Interviewer: A binder has to displace water from a surface that mixes greasy, aromatic and charged groups, and repay every hydrogen bond it breaks. Here that surface belongs to a GCN5 N-acetyltransferase from Bacteroidota.

The target sequence is: METKRELYYLLLYNEKIVGCGGINFSDDKTIGKISWDIFHPDYQGKSLGTKLLKHRIDKLNSIDSVQKITVRTSQVAYKFYEKQGFELFEIKKDFWADGFDMYNMKYKRH

The starting minibinder, 86 residues long, is: LPPLADDVDARLEEEGLTSEQVIEIIIELIRNIAEARPDIALAFPATLPGNREVFMRYEPRDGRRVPRLIVTAPGGRLLRIYELPN

Predicted complex (target, then binder):
Amino acid sequence: METKRELYYLLLYNEKIVGCGGINFSDDKTIGKISWDIFHPDYQGKSLGTKLLKHRIDKLNSIDSVQKITVRTSQVAYKFYEKQGFELFEIKKDFWADGFDMYNMKYKRH
Amino acid sequence: LPPLADDVDARLEEEGLTSEQVIEIIIELIRNIAEARPDIALAFPATLPGNREVFMRYEPRDGRRVPRLIVTAPGGRLLRIYELPN
């Protein structure tokens, strides 16, 4: 049975989707990528995004092939990941759109 | 509306989601959002099955940035654009 590459999580309030977050892998499965973090503004709180991120980090830490955990975000959102133990290592200007830079961050395991 | 509360559950979607299923989930989430803003998408892009990529681009409109989801093939060829609610 073939193992799928992607895992997707939904955050539900009264049967409505109010957020999501996922995991993608590099081709050799040595890098786990936090991806698809989208949260409804009226339901944004530290606990929702934080809980889903911690759950995915725990999941990735349980996978033997995974050596690094990364996330690609922007200059407007990177502090959320920084607070959760990610460290910035690369910036690409205007990557997402004019005025939206890509902030590439890696999780510090310790 | 109730406050952001303990009533919010996380559910893992089953393995084997198609790219169309993932995109439909994201569109429904954004449909539930009255105003799409740059800070609603904390982490993009993602790889879909078949090595497709989906990312959000913002288009200026009436003094606001309006989001669109863009799907590309390997190598960057445009496959689809989804207009998002604003």
């Amino acid at each position: 049975m073939e193992t799928k590459r992607e895992l997707y999580y939904l955050l539900l309030y009264n049967e409505k989707i109010v957020g999501c977050g996922g995991i993608n892998f590099s081709d050799d499965k040595t890098i786990g990528k936090i991806s698809w973090d989208i949260f409804h503004p009226d339901y944004q709180g530290k606990s929702l995004g934080t809980k889903l991120l911690k759950h995915r980090i725990d999941k990735l830490n349980s996978i033997d092939s995974v050596q690094k955990i990364t996330v690609r975000t922007s200059q407007v959102a990177y502090k959320f990941y920084e607070k959760q133990g990610f460290e910035l290592f690369e910036i690409k200007k205007d990557f997402w759109a004019d005025g939206f830079d890509m902030y590439n961050m890696k999780y510090k395991r310790h | 509306l109730p406050p952001l509360a303990d009533d919010v559950d996380a559910r893992l979607e089953e393995e084997g989601l198609t790219s169309e299923q993932v995109i439909e989930i994201i569109i429904e989430l954004i449909r539930n959002i009255a105003e799409a803003r740059p800070d609603i998408a904390l982490a993009f892009p993602a790889t879909l099955p078949g090595n497709r990529e989906v990312f959000m681009r913002y288009e200026p409109r009436d003094g606001r940035r309006v989001p669109r989801l863009i799907v590309t093939a390997p190598g960057g060829r445009l496959l689809r654009i989804y207009e998002l609610p604003n």

Designer: That start has no convincing docked position. All structures and binding outcomes here are predictions from modelled interfaces, not measurements.

Interviewer: What is the expected effect on binding of Val54Leu, in the binder's third strand?

Designer: Binding is predicted to weaken. Neither version docks reliably, so contacts offer no explanation. The start remains our baseline, the best design so far.

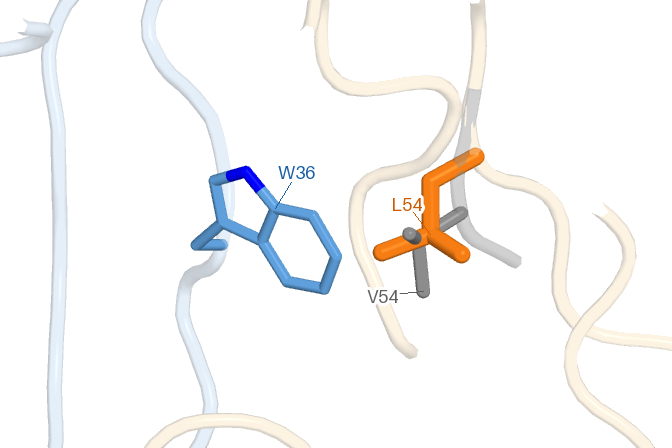
Val54Leu with target Trp36, showing the old side chain in gray, the new in orange and the target in blue. Throughout, dashed lines are the polar contacts of just the one model drawn; the discussion ignores those that don't recur across predictions.

Interviewer: Is Arg11Met, in the first strand, worse than the baseline?

Designer: No, it is predicted to be better. A definite pose appears, with Met11 against target Tyr9 and Leu11. A flexible, nonpolar side chain plausibly suits that patch better than a charge that is costly to pull from water. This mutant becomes the baseline.

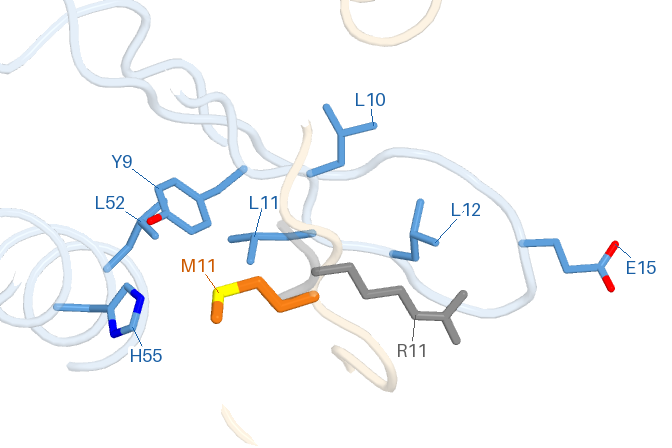
Arg11Met among target residues including Tyr9, Leu11 and His55.

Interviewer: Ala5Leu, in the first helix: keep or toss?

Designer: Toss; predicted binding worsens. Alanine has no consistent contact, and leucine only grazes target Leu48. The extra bulk seems to buy little, though that doesn't explain the loss.

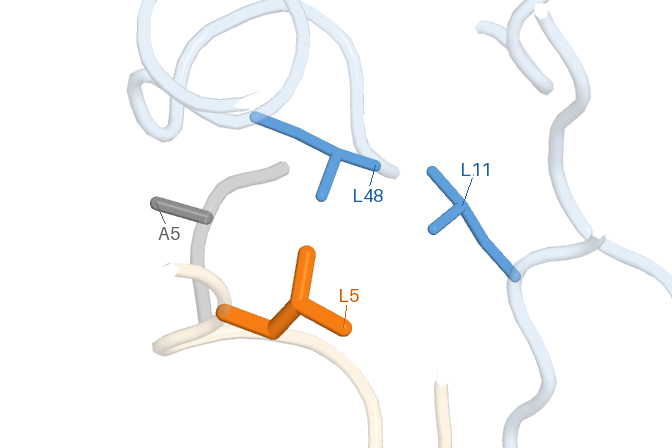
Ala5Leu with target Leu11 and Leu48, the old binder overlaid on the new pose.

Interviewer: Does Asp9Ile, in the first strand, push affinity up or down?

Designer: Down, in the prediction. Asp9 pairs its backbone with target Leu12, rests against Tyr13 and hydrogen-bonds to the Asn14 backbone. Isoleucine loses all that and merely brushes target Leu11 and Leu12. Binder Thr47 gains a backbone hydrogen bond to target Trp36, apparently too little to replace a polar anchor.

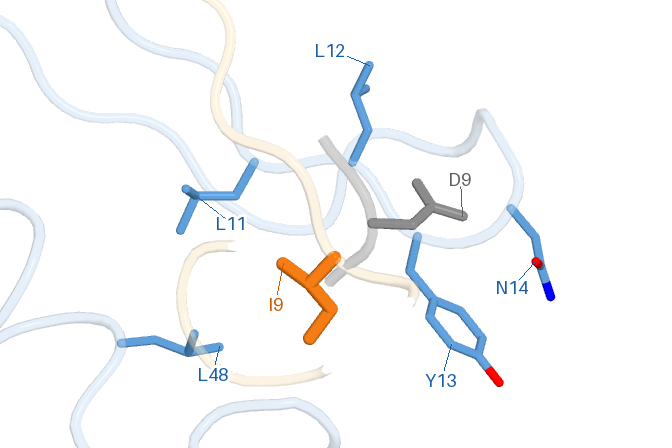
Asp9Ile with target residues including Leu12, Tyr13 and Asn14.

Interviewer: What should we expect from Met11Gln?

Designer: Predicted binding diminishes. Methionine's contacts with target Tyr9 and Leu11 give way to uncertain docking. Glutamine is similar in length but polar, and arginine also leaves the pose unsettled, so I infer that nonpolar character matters here.

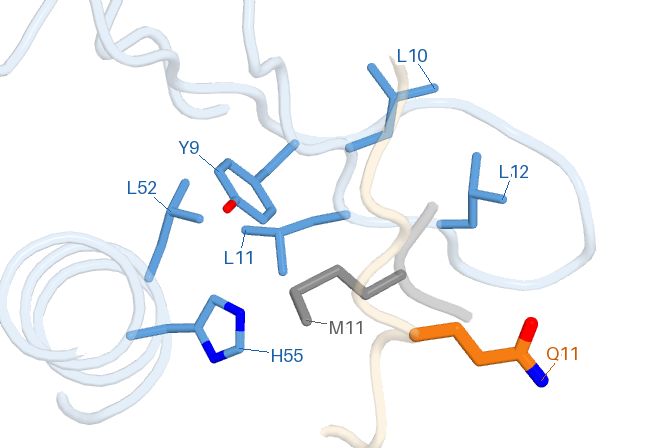
Met11Gln among target residues including Tyr9, Leu11 and His55.

Interviewer: Is Asp7Leu, in the loop before that strand, worse than the baseline?

Designer: Yes, it is predicted to be worse. Asp7 lies against target Tyr43, whereas leucine meets target Leu48, and binder Leu4 picks up target Lys51. The segment seems to shift, and its new contacts may not repay the move.

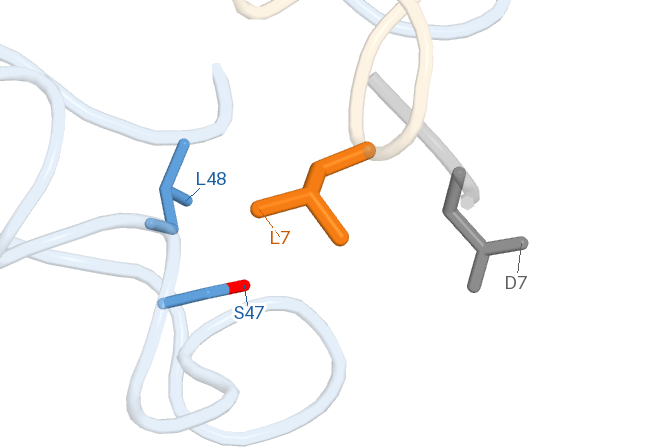
Asp7Leu with target Ser47 and Leu48, the old binder overlaid on the new pose.

Interviewer: Keep or toss Leu12Trp, in the first strand?

Designer: Toss; predicted binding falls sharply. Binder Leu12 pairs its backbone with target Leu10 and nestles against target Leu12. With tryptophan, no dependable pose remains. The large ring may not fit where the strands must lie close.

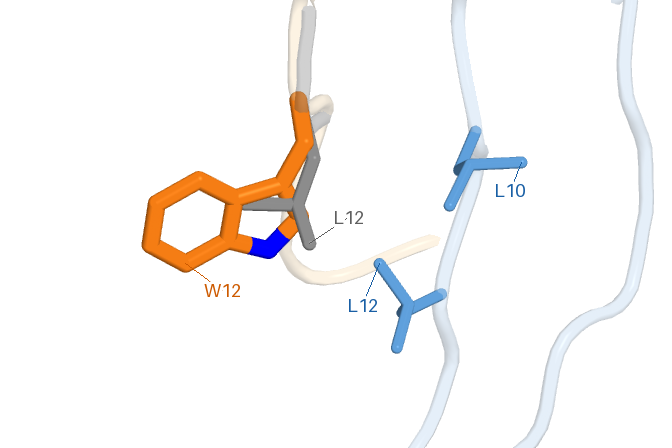
Leu12Trp with target Leu10 and Leu12.

Interviewer: Which way does Glu15His, at the end of that strand, move affinity?

Designer: Far down, by prediction. Glu15 lies along target Leu7, and the histidine mutant has no settled position. Glutamate's flexible stem may cover leucine better than a ring can, but that contact hardly explains so large a drop.

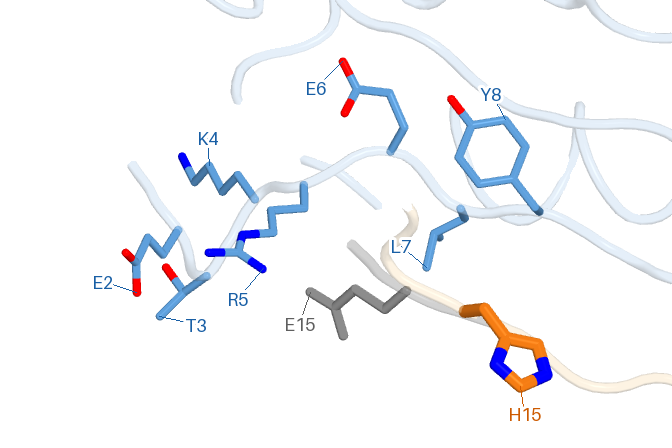
Glu15His with target residues including Arg5 and Leu7, the mutant overlaid on the earlier pose.

Interviewer: What is the likely result of Leu29Ile, in the second helix?

Designer: A drop in predicted binding. Leu29 sits against target Ile17, Val18, Gly19, Cys20 and Ile38, while the isoleucine mutant fails to dock convincingly. The two are equally large, so shape is the likely cause: isoleucine branches nearer the backbone and is less comfortable in a helix.

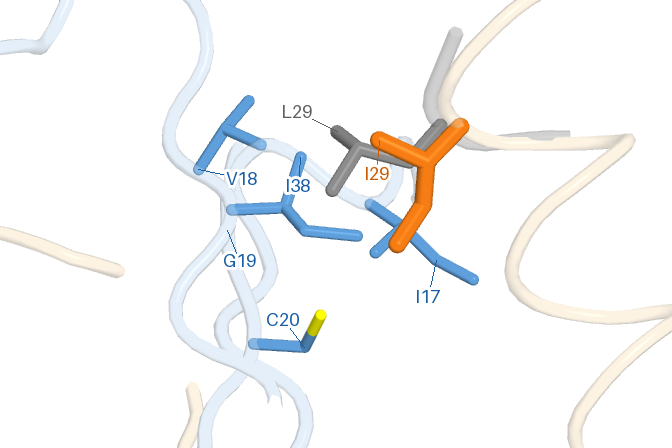
Leu29Ile with target Ile17, Val18, Gly19, Cys20 and Ile38.

Interviewer: Does Glu35Lys, in the same helix, fare worse than the baseline?

Designer: Yes, far worse in the prediction. Glu35 forms a salt bridge with target Lys16, and with lysine the whole pose becomes uncertain. Reversing the charge presumably turns attraction into repulsion.

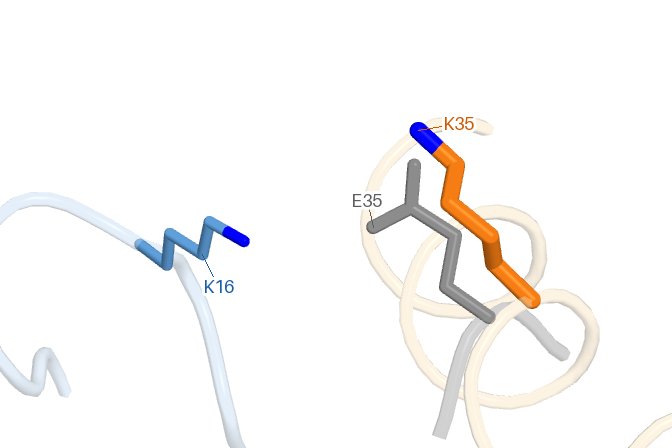
Glu35Lys with target Lys16, the mutant overlaid on the earlier pose.

Interviewer: Glu14Thr, back in the first strand: keep or toss?

Designer: Toss; modelled binding worsens. Both residues pair their backbone with target Tyr8. Threonine adds a hydrogen bond to that backbone but loses glutamate's contact with target Leu10, so reach may matter more here than the extra bond.

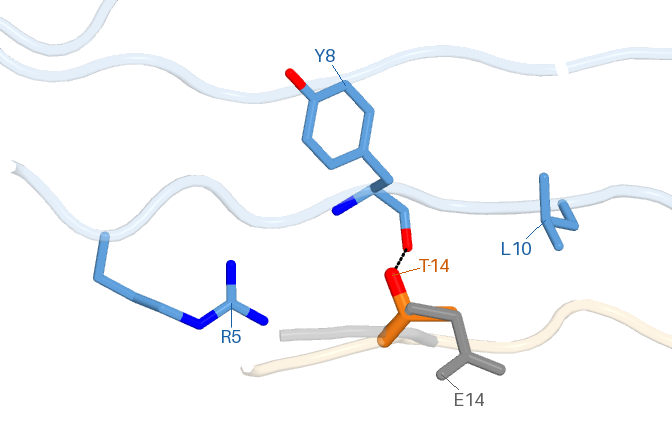
Glu14Thr with target Arg5, Tyr8 and Leu10.

Interviewer: Does Val22Ile, in the second helix, raise or lower affinity?

Designer: Neither, the prediction suggests. Both side chains meet target Tyr8 and Trp36. Binder Pro2 gains target Lys51 and His55, and binder Ala5 gains target Leu48, while binder Glu13 loses target Leu7. The aromatic patch seems to accept either residue, and valine stays.

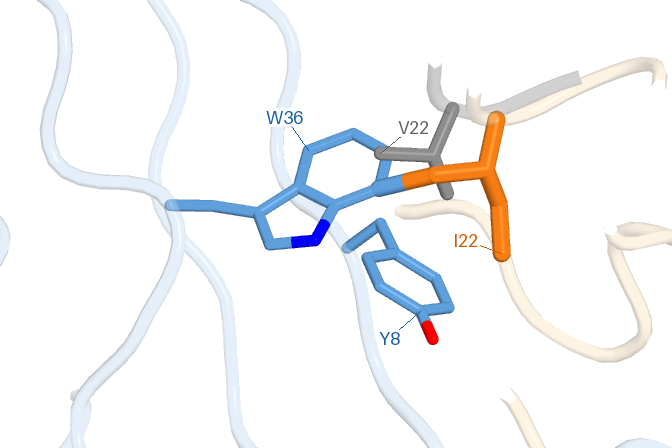
Val22Ile with target Tyr8 and Trp36.

Interviewer: What do you expect of Ala46Val, in the second strand?

Designer: Binding is predicted to be much stronger. Oddly, alanine sits against target Trp36 while valine only skims it, so the local contact doesn't explain the gain. Elsewhere, binder Met11 reaches target His55, and binder Asn32 and Leu48 gain backbone hydrogen bonds to target His40 and Asn24 respectively. Binder Ile40 loses target Pro41. Valine favors strands and may steady this one, reseating the interface. This mutant is the new baseline.

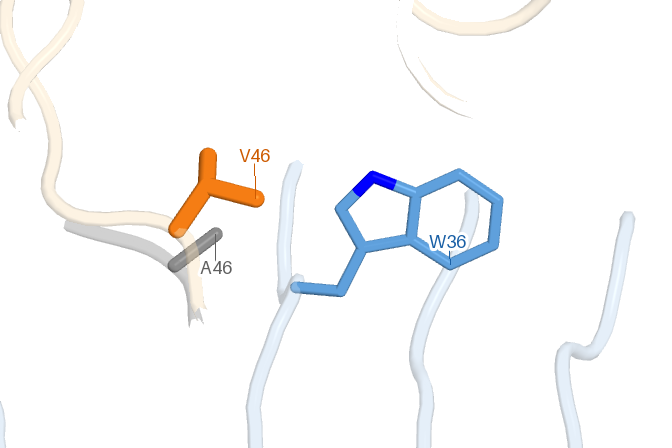
Ala46Val with target Trp36.

Interviewer: Is Leu48Met, along the same binder strand, worse than that baseline?

Designer: No, it is predicted to be equivalent. The backbone hydrogen bond to target Asn24 survives, though binder Pro49 loses target Tyr8. A contact made through the backbone plausibly cares little about this swap. Leucine stays.

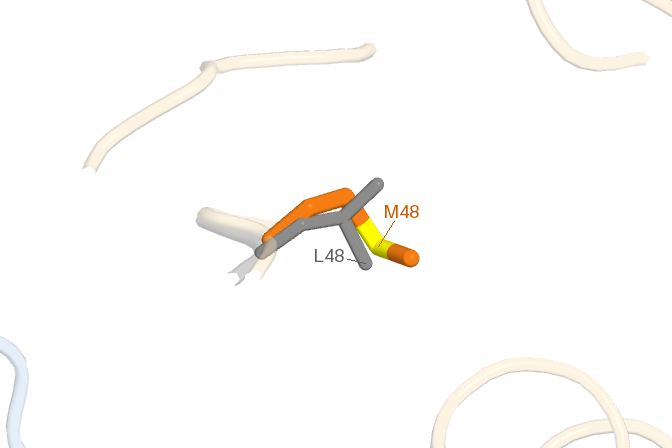
Leu48Met, with no target residue near enough to be drawn.

Interviewer: Keep or toss Leu12Ile, in the first strand?

Designer: Either; predicted binding is about the same. Isoleucine preserves the pairing with target Leu10 and the contact with target Leu12, and binder Asp7 gains a salt bridge with target Lys51. Set beside tryptophan, this suggests that size matters more here than branching. The baseline keeps leucine.

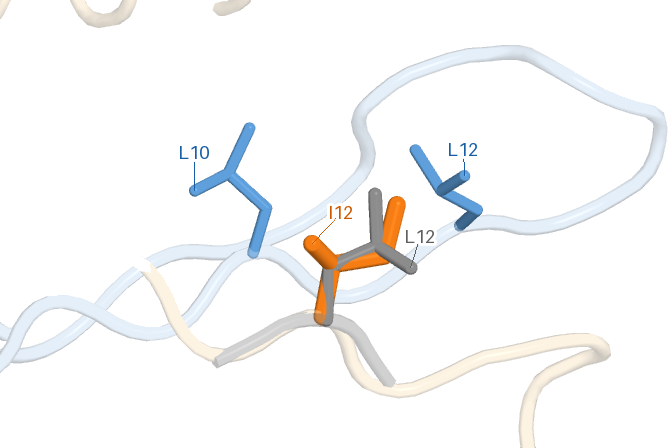
Leu12Ile with target Leu10 and Leu12.

Interviewer: Does Glu28Asp, in the second helix, send affinity up or down?

Designer: Neither way, as modelled. Glutamate leans on target Ile17, which the shorter aspartate scarcely reaches. That contact seems to contribute little, and glutamate stays.

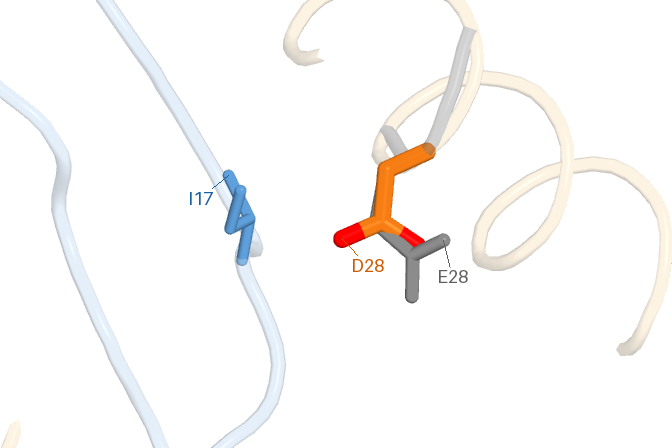
Glu28Asp with target Ile17.

Interviewer: Which design comes out best overall?

Designer: The one carrying Arg11Met and Ala46Val. It has a confidently modelled interface and is predicted to bind far better than the start.

Its sequence is: LPPLADDVDAMLEEEGLTSEQVIEIIIELIRNIAEARPDIALAFPVTLPGNREVFMRYEPRDGRRVPRLIVTAPGGRLLRIYELPN

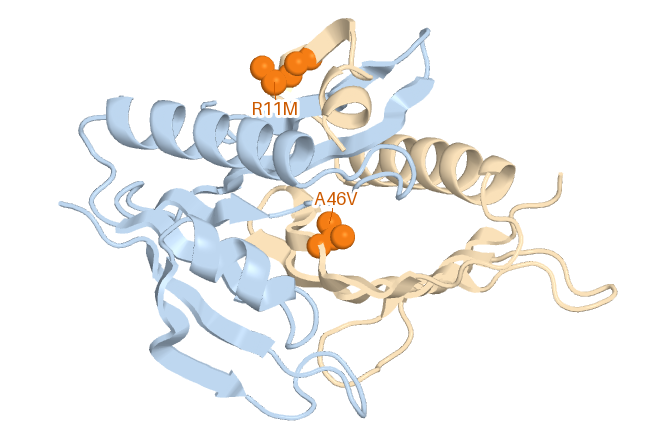
The final complex, with the target in pale blue, the binder in pale orange and the side chains that differ from the start as orange spheres.

Interviewer: So what does this target want from a binder?

Designer: The predictions favor a strand paired with the target's backbone at Tyr8, Leu10 and Leu12. Along that binder strand, they prefer aspartate at 9, nonpolar methionine at 11, leucine or isoleucine at 12, and glutamate at 14 and 15, with aspartate at 7 just before it.

In the binder's second helix, they favor valine or isoleucine at 22 against target Tyr8 and Trp36, leucine at 29 against the patch around target Ile17 and Ile38, and a negative charge at 35 facing target Lys16. In the second strand, valine beats alanine at 46, perhaps indirectly. Binder Pro45, Glu53, Phe55 and Pro74 also gather around target Trp96, although no swap tests them.

The predictions argue against a polar residue at binder position 11, a ring at 12 or 15, isoleucine at 29 and a positive charge at 35. They also discourage adding grease indiscriminately: the larger hydrophobic residues tried at 5, 7 and 9 all weaken modelled binding.